Nanobody replacements at a Pseudomonas Ig-like domain

The target was a bacterial Ig-like domain-containing protein from Pseudomonas: MPWPALTGVTITFSEAVSGFTNADLSVVNGTLSAVASTDGGLTWTATFTPKAATSDSSNLISLNKAGVTDAAGNTGSGTTVSNNYAIDTVRPTATIVVADSALKAGETSLVTITFSEAVSGFTNADLSVANGTLSTVTSTNGGLTWTATFTPASTERFHQR

The starting binder was a nanobody (VHH): EVQLVESGGGVVQPGGSLRLSCAASGFTISNYILYWYRQAAGIERELIASIASDGTTYYVDSVKGRFTISRDNSENTMYLQMNSLRAEDTGLYYCTAIYVPDRVTIGVGDRYWGQGTLVTVSS

Residues are numbered sequentially along each chain, not by an antibody scheme. All structures and binding outcomes described here were computed by a predictive model, not measured.

The binder's CDR3 lay along a target strand, with R103, T105, G107 and G109 hydrogen-bonded, backbone to backbone, to target S14, T12, T10 and G8, respectively. Between them, binder V104, I106 and V108 met a largely hydrophobic surface that included target V9, I11, F13, I61 and L63. Residues from CDR1, CDR2 and the framework covered a neighboring patch around target D39, L42 and T43.

Step 1. V100I/G107S altered a valine resting on target T12, F13 and S14 and a glycine paired with the backbone of target T10. The variant ranked worse than the starting design, which remained the running best. Its position on the target was uncertain, and the effects of the two replacements could not be separated.

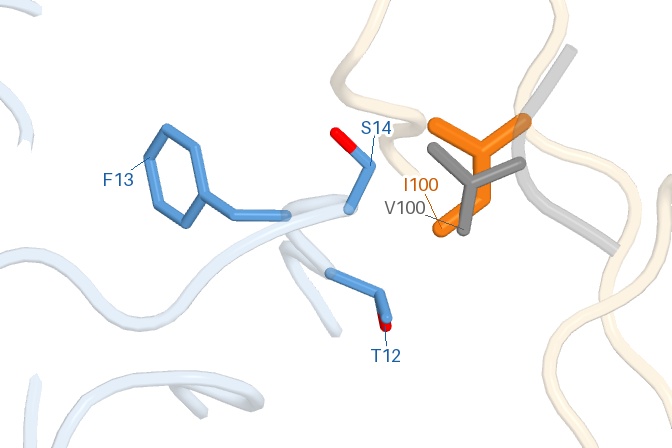
V100I is shown near target T12, F13 and S14, with the old side chain gray, the new one orange and target residues blue. Throughout, dashed lines are the polar contacts of just the one model drawn; the description keeps to bonds found in a majority of the models.

Step 2. V100I was made alone, at the same contact with target T12, F13 and S14. It was predicted to diminish binding. Again no reliable arrangement emerged, so the extra methyl group was enough to unsettle this design, though the contacts did not show why.

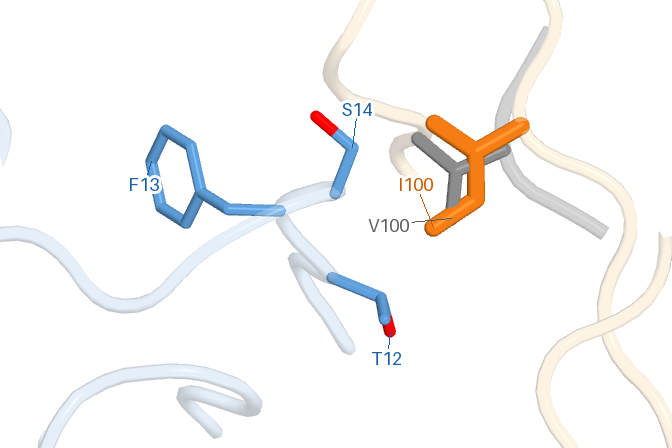
V100I is shown beside target T12, F13 and S14.

Step 3. V104T/G109L changed the valine lying against target F13, L63, K65 and T80 and the glycine bonded to target G8. The pair ranked far worse, with no dependable placement. A hydroxyl among nonpolar side chains, or added bulk at the end of the paired strand, could have been responsible.

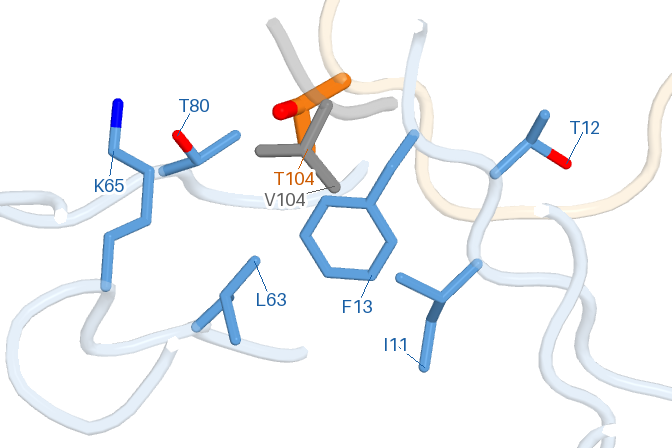
V104T is shown among target F13, L63, K65 and T80.

Step 4. V104Y/V108I enlarged the same V104 together with V108, which touched target V9, I61 and Y85 and bonded through its backbone to target N83. This was predicted to destabilize the complex greatly. New contacts could not be assigned, but one or both valine sites may have lacked room for a larger side chain.

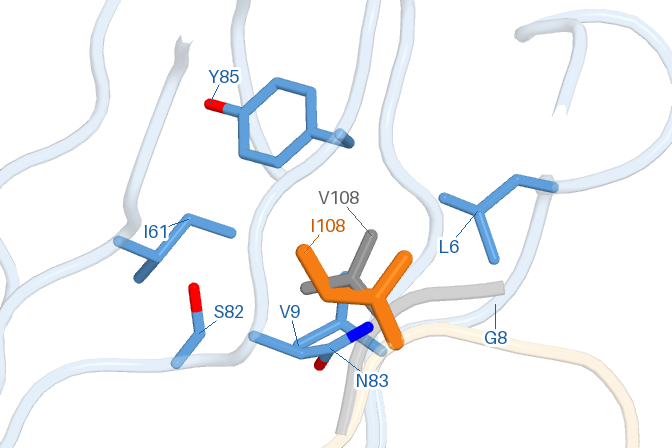
V108I is shown with target V9, I61, N83 and Y85.

Step 5. V104T/I106Q replaced the valine beside target F13 and L63 and the isoleucine against target I11, T80 and S82. The combination was expected to hurt binding severely, and it yielded no trustworthy structure. Polar groups at these positions would probably give up water without finding good hydrogen-bond partners.

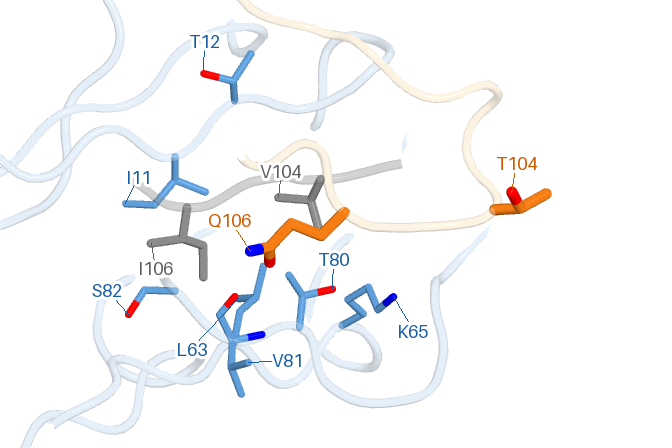
V104T/I106Q is laid onto the earlier design's pose, near target I11, L63, T80 and S82.

Step 6. D102K/G109D changed an aspartate that formed a salt bridge with target K65 and the glycine paired with target G8. The variant ranked far worse, and its binding geometry was unresolved. The new lysine may have repelled target K65, or the aspartate may have disturbed the strand pairing.

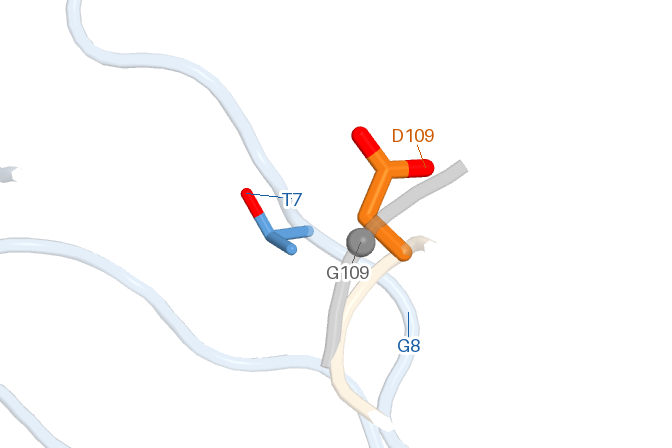
G109D is shown next to target T7 and G8.

Step 7. I33V/D54S shortened a CDR1 residue touching target L42 and removed a CDR2 charge that had no consistent target partner. The pair was predicted to boost binding and became the running best. V33 kept target L42 and added T12, while binder A52 reached target L42 and binder I106 reached target L63. The smaller valine may have allowed closer seating, or losing the aspartate may have eased repulsion from target E15; neither replacement was tested alone.

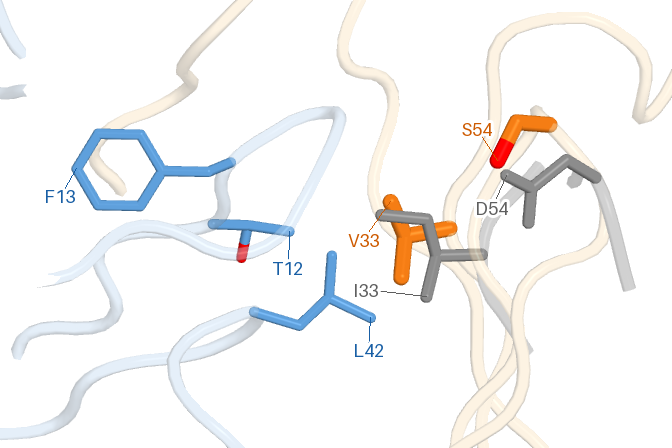
I33V/D54S is shown with target T12, F13 and L42.

Step 8. Y58H/V104T replaced the tyrosine spanning target A16, D39, G40 and L42 and the valine at target F13 and L63. It ranked far worse than the new running best and could not be placed reliably. Every variant containing V104T had fared badly, which suggested a need for a nonpolar residue there, although a second replacement was always present.

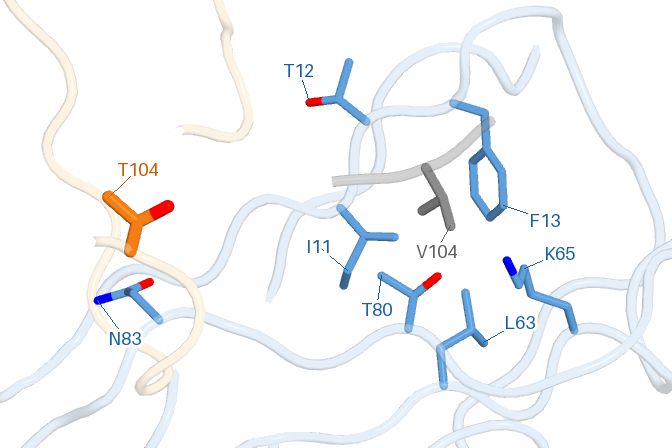
V104T is laid onto the earlier design's pose, beside target F13, L63, K65 and T80.

Step 9. S50F replaced a CDR2 serine that touched and hydrogen-bonded to target D39. This single replacement was predicted to diminish binding sharply. No credible interface was obtained; phenylalanine cannot supply that hydrogen bond, and its ring probably crowded the target loop.

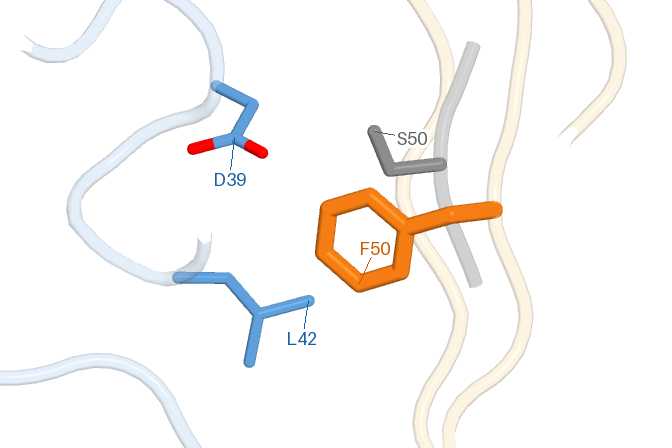
S50F is shown near target D39 and L42.

Step 10. Y58Q/G109M exchanged the tyrosine over the target's D39 loop and the glycine opposite target G8. The variant ranked far worse, and its contacts were too uncertain to read. Loss of the broad aromatic surface and addition of a side chain at binder position 109 were both plausible causes.

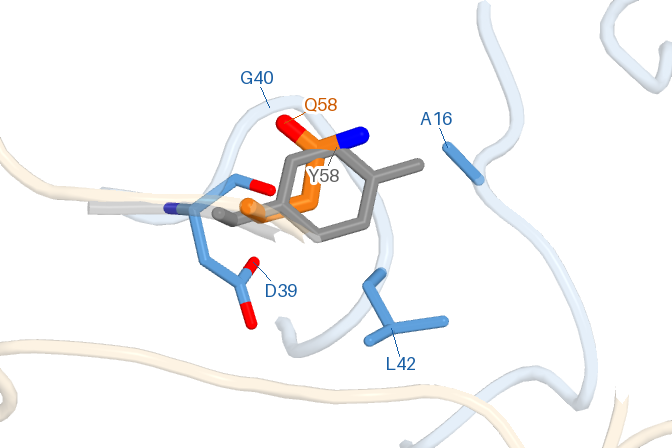
Y58Q is shown with target A16, D39, G40 and L42.

Step 11. G107L added a side chain to the glycine paired with target T10. It was predicted to stabilize the complex and was carried forward. L107 retained the backbone hydrogen bond, and binder I98 gained contact with target T10. Because the leucine made no steady packing contact with the target itself, it may have acted by favoring an extended strand where glycine was flexible.

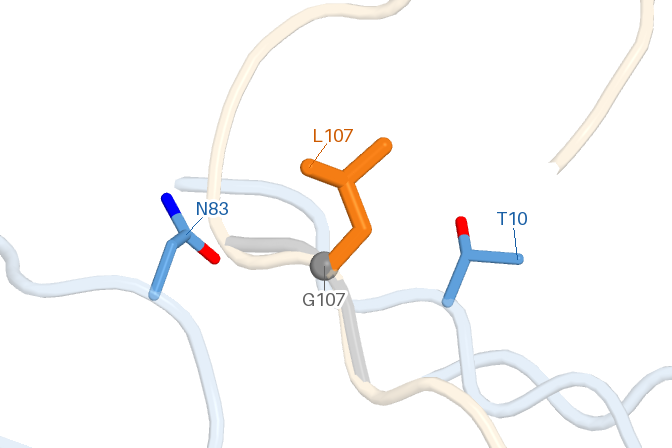
G107L is shown beside target T10 and N83.

Step 12. L107G/R111Y restored the glycine opposite target T10 and replaced an arginine that only grazed the same residue. The variant ranked worse, so L107 stayed. The backbone bond persisted and Y111 remained peripheral, but binder I98 lost target T10 and binder V108 lost target I61. This fitted the idea that leucine steadied the strand, though R111Y may have contributed.

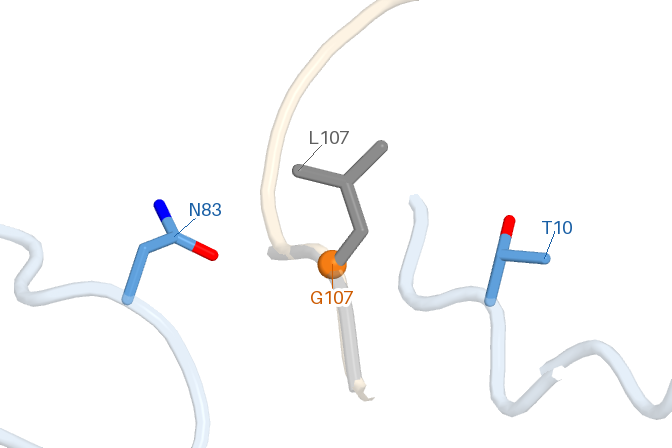
L107G is shown beside target T10 and N83.

Step 13. S53L/R103G changed a serine without a lasting target contact and an arginine whose backbone paired with target S14. The combination was expected to help binding and became the running best. L53 rested against target S14, and G103 kept the pairing while adding a further hydrogen bond to that serine; binder I98 lost target T10. New packing by leucine or greater backbone freedom from glycine could have explained the gain.

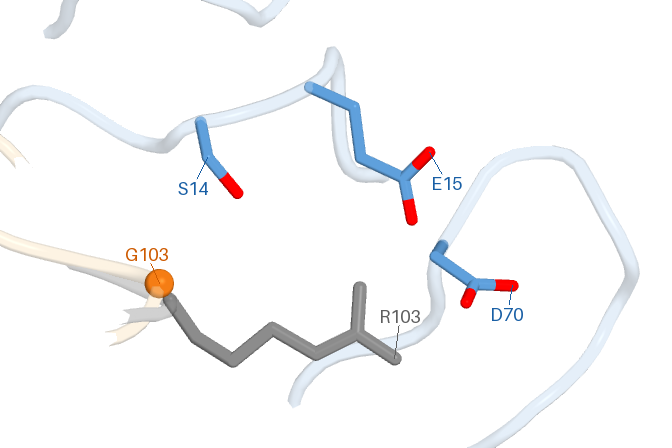
R103G is shown with target S14, E15 and D70.

Step 14. S50G/I106L removed the hydroxyl bonded to target D39 and reshaped the side chain then touching target I11, I61, L63, T80 and S82. The pair was predicted to destabilize the complex. L106 kept the same partners, whereas G50 lost target D39 and only brushed L42. Nearby contacts shifted, with binder Y58 leaving target G40 and bonding to the backbone of target A16. The missing serine hydrogen bond was the likelier cause, although it was not isolated.

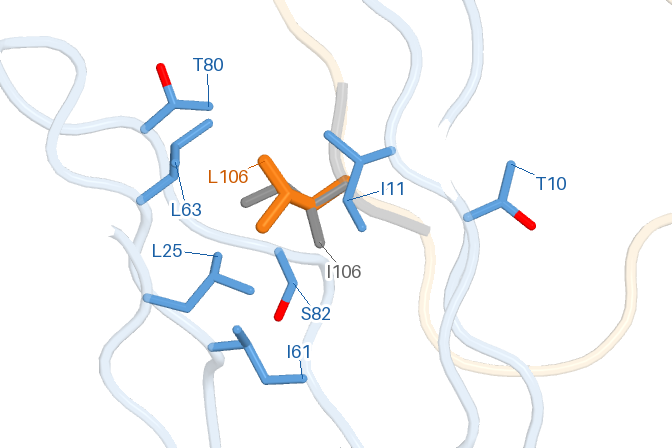
I106L is shown among target I11, I61, L63, T80 and S82.

Step 15. A52S added a hydroxyl to an alanine lying against target L42. The variant ranked about the same and was not retained. S52 kept that contact, binder S52 and S54 both hydrogen-bonded to target E15, and binder L53 paired with the backbone of target S14. These bonds may only have repaid the cost of removing water from the polar groups.

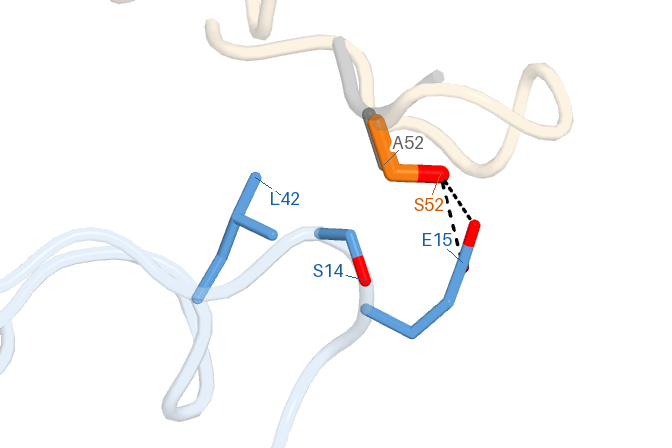
A52S is shown near target S14, E15 and L42.

Step 16. T57A/V100I changed a threonine with no regular target partner and the valine on target T12, F13 and S14. Predicted binding was essentially unchanged, and the running best stood. A57 stayed out of the interface, while I100 touched target T12 and S14 but not F13. The penalty seen in step 2 thus appeared to depend on the rest of the binder, perhaps being offset by the intervening replacements or by T57A.

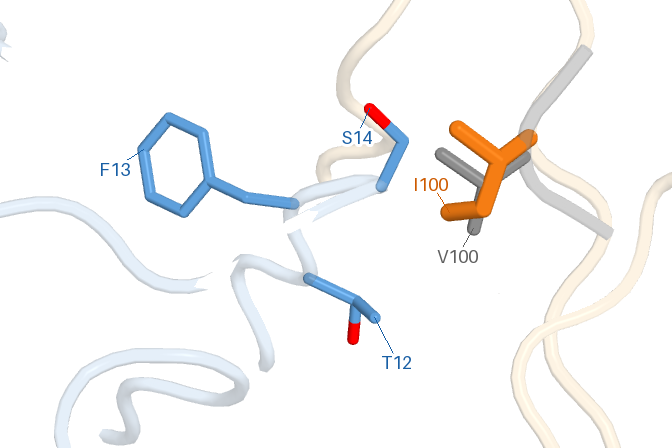
V100I is shown with target T12, F13 and S14.

Step 17. Y58K/I106N replaced the tyrosine covering target A16, D39, G40 and L42 and the isoleucine seated among target I11, I61 and L63. It was expected to hurt binding badly, and no clear binding mode remained. Both replacements traded a packing side chain for a more polar one, probably disrupting one or both parts of the site.

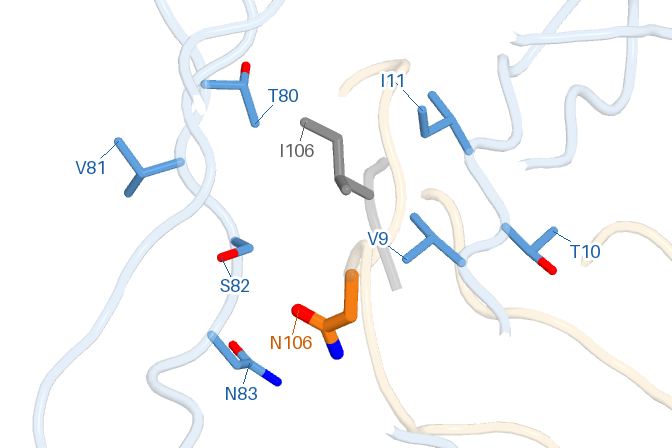
I106N is shown near target I11, T80 and S82.

Step 18. I51F/A52S altered an isoleucine in marginal contact with target L42 and the alanine resting on that leucine. The pair ranked better and became the running best. F51 remained marginal, while the hydrogen bonds from binder S52, L53 and S54 to target E15 and S14 reappeared. Since A52S alone had been neutral, the gain pointed to I51F, at least alongside S52. Its target contacts did not explain this, but it may have supported the shape of CDR2.

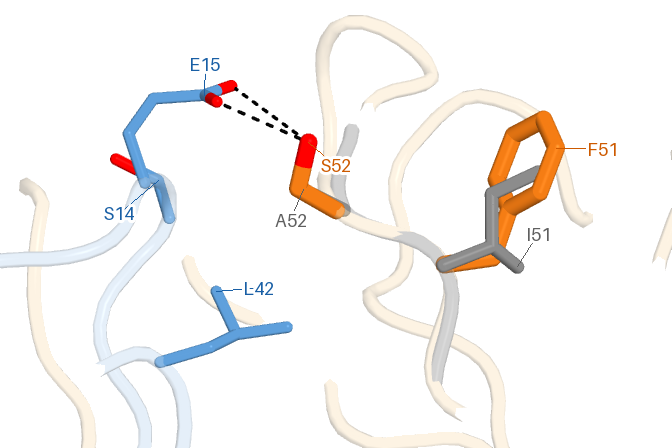
I51F/A52S is shown with target S14, E15 and L42.

The best design overall came from step 18, carried I33V/I51F/A52S/S53L/D54S/R103G/G107L and ranked far better than the start, with a confidently predicted interface. Its sequence was: EVQLVESGGGVVQPGGSLRLSCAASGFTISNYVLYWYRQAAGIERELIASFSLSGTTYYVDSVKGRFTISRDNSENTMYLQMNSLRAEDTGLYYCTAIYVPDGVTILVGDRYWGQGTLVTVSS

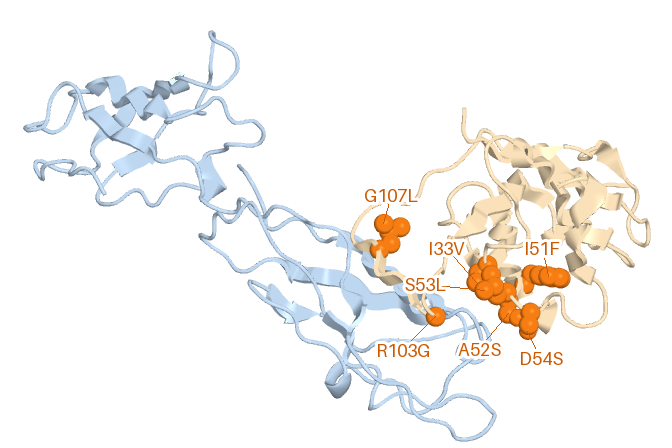
The final complex is shown with the target pale blue, the binder pale orange and side chains differing from the start as orange spheres.

For this target, the predictions favored a CDR3 that paired its backbone with target G8 through S14 and presented compact aliphatic side chains at binder positions 104, 106 and 108. Leucine was preferred to glycine at 107. Around the target's D39 loop, the favored binder kept a small hydrogen-bond donor at 50, an aromatic ring at 58 and Y35 bonded to target T43. It also set V33 against target T12 and L42, L53 and G103 at target S14, and serines at 52 and 54 toward target E15, with F51 alongside, although these replacements gained only in pairs. The starting salt bridge to target K65 was absent from the final interface.

The predictions argued most directly against bulk at binder position 50. Variants with polar residues at 104 or 106, tyrosine at 104, a replacement of Y58 or a side chain at 109 all ranked far worse, so these also appeared best avoided, although each was tested only alongside another replacement.